The binder covered a surface of a PilZ domain-containing protein from Piscirickettsiaceae, formed by one face of a helix and a neighbouring loop. The binder was a nanobody (VHH), and both chains are numbered sequentially, not by an antibody scheme. All structures and binding outcomes were computed, and none has experimental support.

Target sequence: MQNQPEQRKFDRIATERPISIQRNQTSIQGKMLDLSENGIGILSPEPVTTGEKVSVDFNLPLLNRASIQLEGIIIHVTSVRQQYLIGLQFTNLPTHMQAMIAEFIRYHHRLD

Starting nanobody: EVQLVESGGGLVQAGGSLRLSCVASGITLEDSLMAWYRQPPGNERDWVATILGEHPVYADSVKGRFTVSRDNAKNTLYLQMNSLEPEDTATYYCWDNNAKIWGQGTLVTVSS

Here is the predicted structure of the unmutated complex.
């Protein structure tokens, strides 16, 4: 029997929105597939390396023009038909951003 | 020069009210994710409230007692604090997530 993660900490939502992966002086334009309080699933047209530290930029529906920039580390990469399924785990997430992500997840669930 | 300046702190009796202001210069607060934090004496900064557009989120410890708001015409963020308790004693800081800056803080002391 596998242990389940704590539901309160790891609520996630499926979403399809643009996300930019920033590294050094380049960026990758990908698609966010899911979002949780601890990380993001991303579909990327270009490869990244497990263990790589990156910044990501994306918009939330409650933010008209403001983008969200968060830092994270790539924890897994899976190749699928010339694309890459990426797991990103947040690092150094400030409490105000943690609260905002949690609120967005709750808002999204209410739209069910 | 980009600055955030908090004001409105002071000494107040338990059960009292104060309104804090955070005036921005060199940046526009409209469309920014803004937050209030507080640092009790000898402790780490704790998150208090966040506002994004017109959508506020509060820490459990202040929910129902504190109200965050923004006046875009005055480029000012407010924190209305009601039903103050001695545990609310702290230096209060505002944070602008776009500019990644803190204010200098304003001290609130709540006496028994």
């Amino acid at each position: 029997m596998q242990n389940q993660p704590e539901q309160r900490k790891f609520d996630r939502i499926a979403t399809e929105r643009p996300i930019s992966i920033q590294r050094n002086q380049t960026s990758i334009q990908g698609k966010m597939l899911d979002l949780s309080e601890n990380g993001i699933g991303i579909l990327s047209p270009e490869p990244v390396t497990t263990g790589e530290k990156v910044s990501v930029d994306f918009n939330l529906p409650l933010l008209n023009r403001a983008s969200i920039q968060l830092e994270g580390i790539i924890i897994h990469v899976t190749s699928v038909r010339q694309q890459y399924l990426i797991g990103l785990q947040f690092t150094n997430l400030p409490t105000h951003m943690q609260a905002m992500i949690a609120e967005f997840i709750r808002y999204h669930h209410r739209l069910d | 020069e980009v600055q955030l300046v908090e004001s409105g702190g002071g000494l107040v009796q338990a059960g009292g009210s104060l309104r804090l202001s955070c005036v921005a210069s060199g940046i526009t607060l409209e469309d920014s994710l803004m937050a209030w934090y507080r640092q009790p004496p000898g402790n780490e900064r704790d998150w208090v409230a966040t506002i994004l557009g017109e959508h506020p989120v509060y820490a459990d410890s202040v929910k129902g007692r504190f109200t965050v708001s923004r006046d875009n015409a005055k480029n000012t963020l407010y924190l209305q604090m009601n039903s103050l308790e001695p545990e609310d004693t702290a230096t209060y800081y505002c944070w602008d997530n776009n500019a990644k800056i803190w204010g200098q803080g304003t001290l609130v002391t709540v006496s028994s």

In the starting model, binder Leu33, Ala35, Tyr37, Trp47, Trp95 and Asn97 surrounded His96 of the target helix, while CDR1 and CDR2 reached the target loop. Each design was made from, and compared with, the best binder so far, called the reference.

## Design 1

Introduced into the starting binder, Ala35→Phe + Thr50→Ile + Leu52→Lys was a large setback for predicted binding. The variant could not be placed reliably on the target. Binder Ala35 had rested against target His96, Thr50 had grazed the helix, and Leu52 had met target Leu62, Leu63 and Met100. Crowding the histidine and putting a charge in a nonpolar patch were both plausible causes.

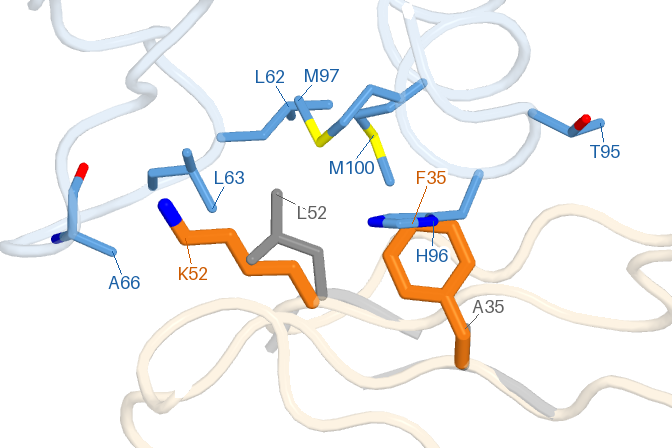
Leu52→Lys and Ala35→Phe overlaid on the reference pose, with old side chains gray, new ones orange and target residues, including Leu62, His96 and Met100, blue. In every panel, a dashed line is a polar contact in that particular model; the description keeps to bonds found in a majority of the models.

## Design 2

The His55→Leu + Pro56→Thr variant was predicted to bind far better and became the reference. In CDR2, His55 had touched target Leu62 and hydrogen-bonded to target Glu103. Leu55 instead lay against target Met100, Phe104 and Tyr107, suitable partners for a nonpolar side chain, while Thr56 only brushed target Glu103. Binder Asn97 also gained packing against target His96 and Met97. Neither substitution was tested alone.

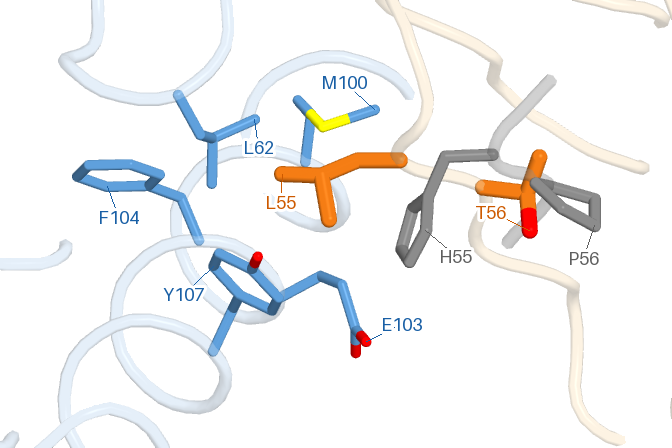
His55→Leu and Pro56→Thr with target Met100, Glu103, Phe104 and Tyr107.

## Design 3

For the Ile51→Pro + Gly53→Arg variant, computed binding was stronger than that of the reference, and both substitutions were carried forward. The old CDR2 residues had made only marginal contact. Pro51 made no lasting contact, but Arg53 hydrogen-bonded to the backbone of target Pro61, formed a main-chain bond with target Leu62 and lay along target Leu63 and Asn64. Binder Glu30 gained a backbone bond to target Arg65. Fuller engagement of the loop may have outweighed some lost packing elsewhere.

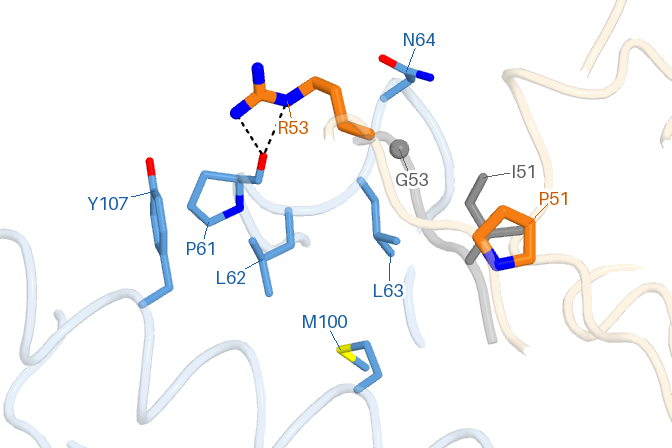
Gly53→Arg and Ile51→Pro with target Pro61, Leu62, Leu63 and Asn64.

## Design 4

Introducing Leu52→His + Asn97→Asp was a major setback for modelled binding. No trustworthy complex emerged. Binder Leu52 had packed against target Leu62, Met100 and Glu103, and Asn97 in CDR3 had hydrogen-bonded to target His96. A polar ring may fit the leucine's site poorly, although the aspartate could also have contributed.

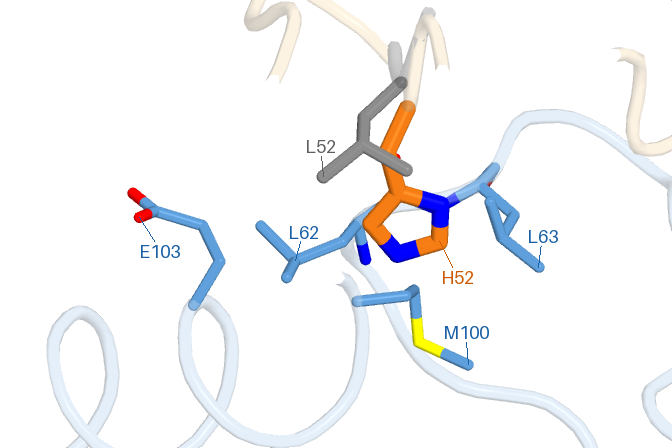
Leu52→His overlaid on the reference pose, with target Leu62, Met100 and Glu103.

## Design 5

The Arg53→Ile + Val57→Gly variant was expected to bind far worse. Its position on the target was uncertain. Binder Arg53 had followed the target loop from Pro61 to Asn64, whereas Val57 had only skimmed target Ala99 and Glu103. Branched isoleucine may follow that loop less easily, and glycine may have loosened CDR2.

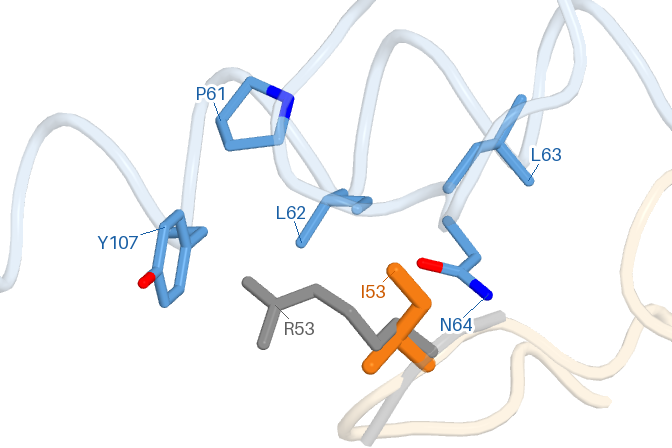
Arg53→Ile with target Pro61, Leu62, Leu63 and Asn64.

## Design 6

With Leu52→Trp + Arg53→Leu, predicted binding was much weaker than that of the reference. These adjacent binder residues had together spanned the target's helix and loop, and no dependable pose was found after their replacement. Tryptophan was possibly too bulky for the space between target Leu62 and Met100, while leucine lacked arginine's reach and polar tip.

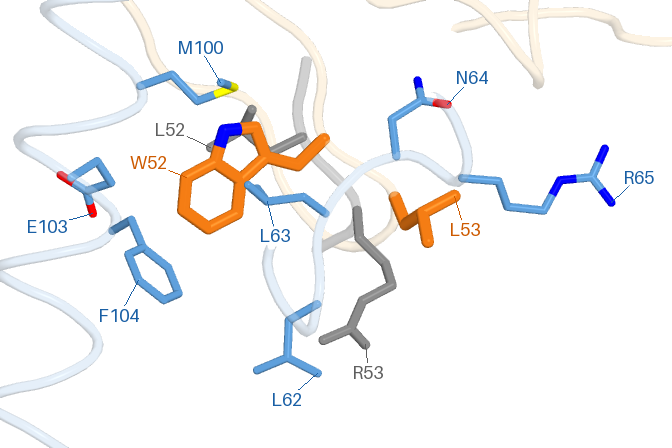
Leu52→Trp and Arg53→Leu with target Leu62, Leu63, Asn64 and Met100.

## Design 7

Introduced together, Arg53→Lys + Leu55→His + Asn97→Glu improved predicted binding and gave the new reference. Lys53 lost the bond to target Pro61 but kept the other loop contacts and added packing on target Leu62. Leu55 had by now been resting on target Glu103, and the restored histidine added a hydrogen bond to it. Glu97 preserved the bond to target His96 and also reached target Met97. Any of the three could have supplied the gain.

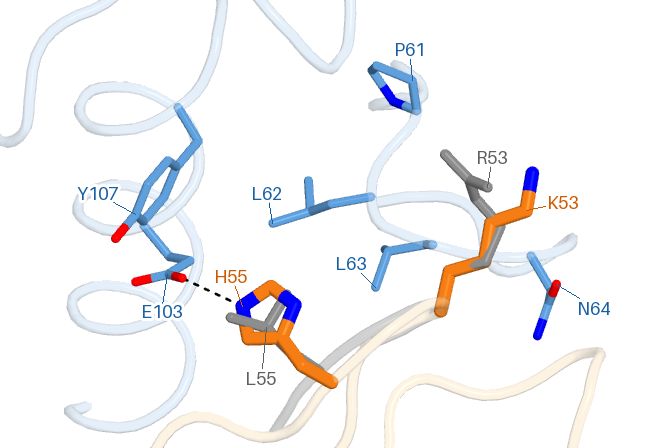
Arg53→Lys and Leu55→His with target Leu62, Leu63, Asn64 and Glu103.

## Design 8

The Thr50→Leu + Trp95→Arg variant bound far worse in the prediction. Leu50 packed against target His96 and Met100, where threonine had made little contact. However, Trp95 in CDR3 had both packed against and hydrogen-bonded to that histidine, and Arg95 found no steady partner. Binder Glu30 also lost its bonds to target Arg65. Removing the aromatic ring probably cost more than the leucine supplied.

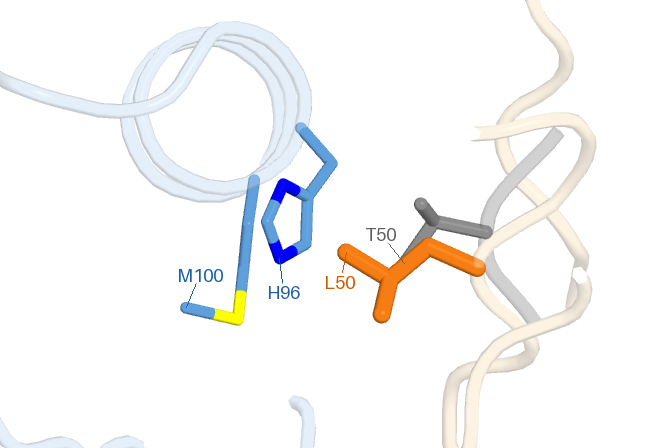
Thr50→Leu with target His96 and Met100.

## Design 9

For Leu52→Glu + Lys53→Ser, modelled binding fell far below that of the reference. Glu52 lacked leucine's contacts with target Leu62 and Glu103 and sat against target Leu63 and Met100, presumably a poor setting for a carboxylate. Ser53 bonded to the backbone of target Leu62 but lost lysine's packing along the loop. The salt bridge from binder Asp31 to target Arg65 also disappeared.

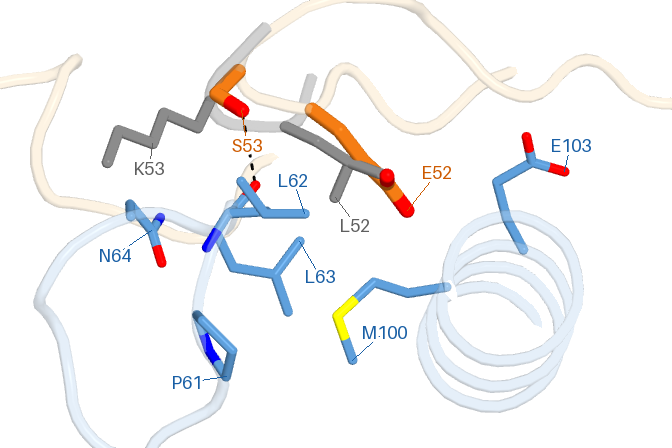
Leu52→Glu and Lys53→Ser with target Leu62, Leu63 and Met100.

## Design 10

Introducing Asp31→Asn + Thr50→Ala was a setback for computed binding. In CDR1, Asn31 still touched target Arg65 and gained a backbone bond to target Ala66, but the neutral amide could not keep the salt bridge. Binder Glu30 lost its bridge too. Ala50, like threonine, hardly reached target His96, so lost charge pairing seemed the likelier cause.

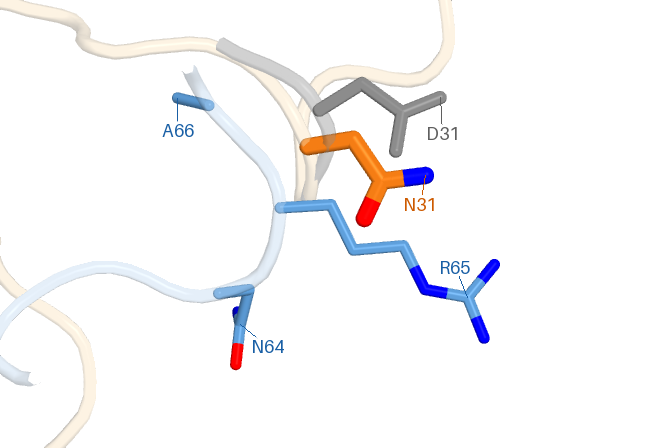
Asp31→Asn with target Asn64, Arg65 and Ala66.

## Design 11

The Asp31→Tyr + Ser32→Phe + Thr50→Asn variant was predicted to bind much worse. Two previously marginal positions gained packing, Phe32 against target Leu63 and Asn64, and Asn50 against target His96. Tyr31, however, made no stable contact, and both CDR1 salt bridges to target Arg65 were gone. The added packing apparently could not replace them.

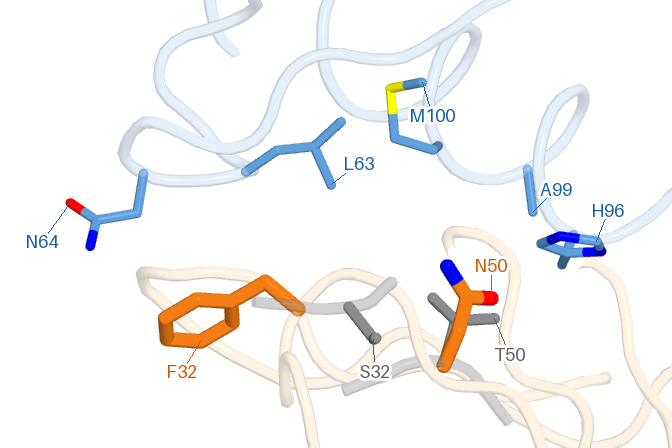
Ser32→Phe and Thr50→Asn with target Leu63, Asn64 and His96, the old binder overlaid on the new pose.

## Design 12

With Glu30→Leu + Asp31→Gln + Lys53→Ser, expected binding was weaker than that of the reference. Leu30 kept the backbone bond to target Arg65 and Gln31 kept the packing, but neither could pair with its charge. Ser53 bonded to target Leu62 while losing contact with target Asn64. The same serine had accompanied a larger loss in design 9, suggesting that Glu52 had done harm there.

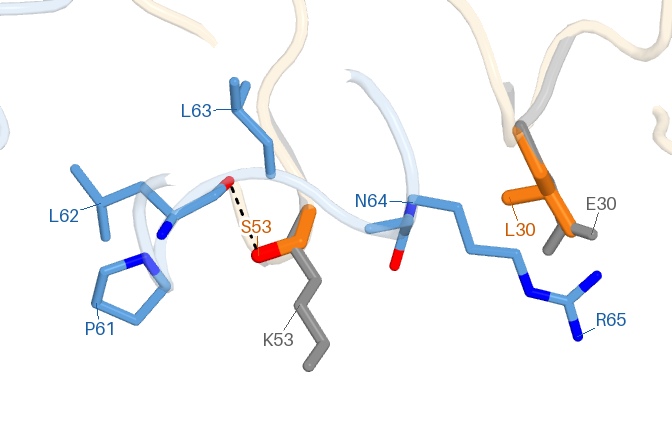
Lys53→Ser and Glu30→Leu with target Leu62, Asn64 and Arg65.

## Design 13

Introduced into the reference, Glu30→Val + Asn98→Phe set predicted binding back. Val30 exchanged glutamate's bonds to target Arg65 for a backbone hydrogen bond to target Asn64. In CDR3, Phe98 leaned on target Ala66, whereas asparagine had bonded to the backbone of target Ser67. Both nonpolar replacements removed a polar interaction, which may explain the loss.

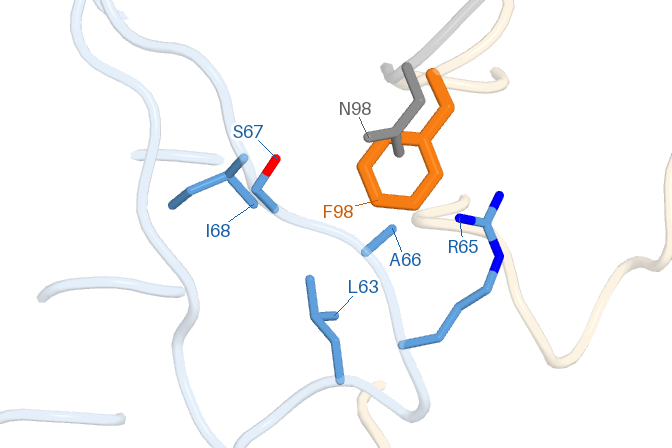
Asn98→Phe with target Arg65, Ala66 and Ser67.

## Design 14

The Leu52→Val + Trp95→Asp + Asn98→Met variant was computed to bind far worse. It yielded no convincing pose. The original residues had engaged three sites on the target: the Leu62 and Met100 patch, His96 and the Ser67 backbone, respectively. Shortening the first, removing the ring of the second and removing the amide of the third could each have mattered.

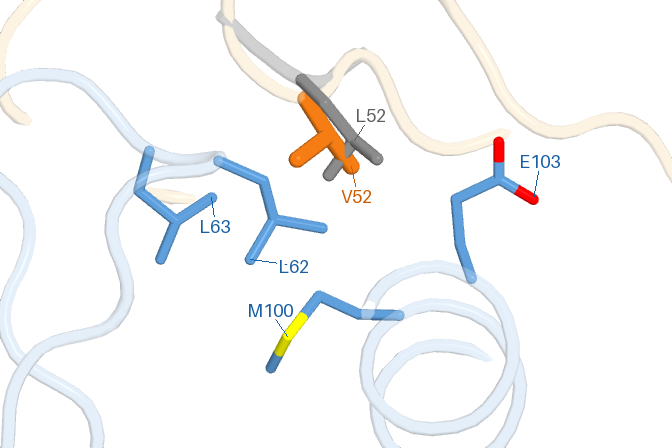
Leu52→Val overlaid on the reference pose, with target Leu62, Met100 and Glu103.

## Design 15

For Thr28→Phe + Lys53→Glu, predicted binding was weaker than that of the reference. Thr28 in CDR1 had grazed target Arg65, and Phe28 had no consistent partner. Glu53 retained most loop contacts but no longer packed against target Leu62, and binder Asp31 and Leu33 each lost some packing. The charge reversal may have contributed, but these modest contact changes did not settle the cause.

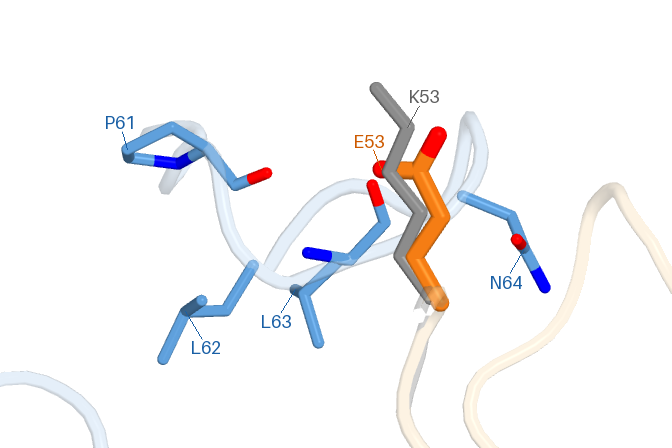
Lys53→Glu with target Pro61, Leu62, Leu63 and Asn64.

## Design 16

Introducing Ser32→Asn + Lys53→Gly was a large setback for modelled binding. Asn32, like serine, scarcely met target Ala66. Gly53 kept the main-chain bond to target Leu62 but had no side chain to lay along the loop, and binder Glu30 lost its bonds to target Arg65. The main-chain bond alone therefore appeared insufficient.

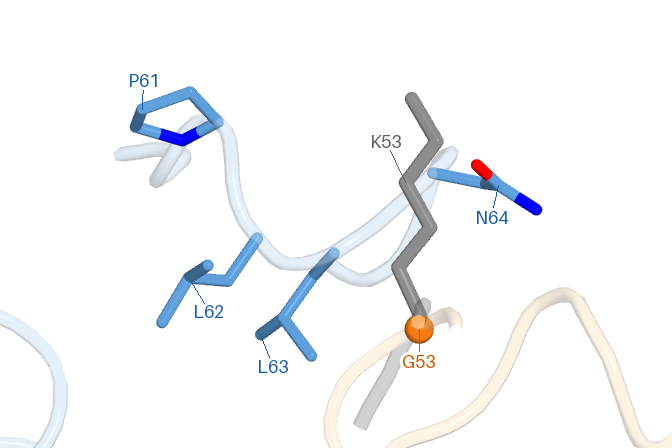
Lys53→Gly with target Pro61, Leu62, Leu63 and Asn64.

## Design 17

The Glu30→Gln + Asp31→Tyr + Val57→His variant was expected to bind far worse. Its pose was too uncertain for new contacts to be assigned. Both acidic partners of target Arg65 had been removed, along with a valine that by now packed against target Glu103. Lost charge pairing was a plausible contributor, though the bulkier Tyr31 and His57 may also have interfered.

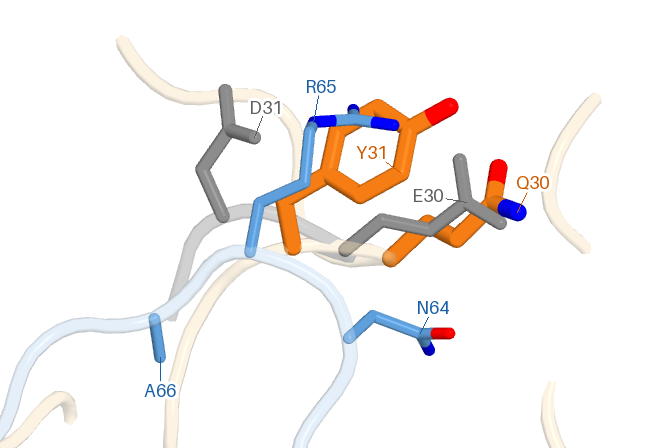
Asp31→Tyr and Glu30→Gln overlaid on the reference pose, with target Asn64, Arg65 and Ala66.

## Final design and target preferences

Design 7 was the best overall and was predicted to bind far better than the starting nanobody. It carried Ile51→Pro + Gly53→Lys + Pro56→Thr + Asn97→Glu, with position 55 back at histidine.

Final sequence: EVQLVESGGGLVQAGGSLRLSCVASGITLEDSLMAWYRQPPGNERDWVATPLKEHTVYADSVKGRFTVSRDNAKNTLYLQMNSLEPEDTATYYCWDENAKIWGQGTLVTVSS

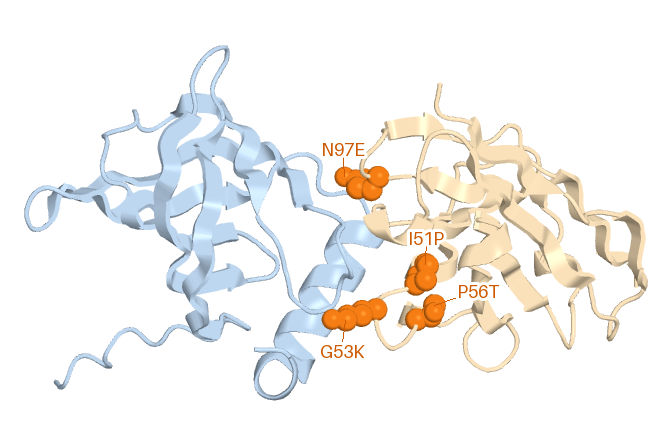
The final complex, with the target pale blue, the binder pale orange and side chains that differ from the start as orange spheres.

Because substitutions always came in groups, preferences at single positions remain inferences. On the helix, the predictions favored enclosing target His96 with the binder's aromatic Tyr37, Trp47 and Trp95, a small Ala35 and a hydrogen-bonding residue at 97, such as glutamate. They favored leucine at binder position 52, between target Leu62 and Met100, with binder Leu33 covering target Leu63 and Met97. Beside target Glu103, leucine and histidine at binder position 55 each appeared in an improved design.

On the loop, the predictions favored a long, basic side chain at binder position 53, acids at 30 and 31 to pair with target Arg65, and an amide at 98 for the backbone of target Ser67. They disfavored every design that replaced binder Leu52 or Trp95, neutralized either CDR1 acid, or exchanged the basic residue at 53 for a small, nonpolar or acidic one, even when new packing formed elsewhere.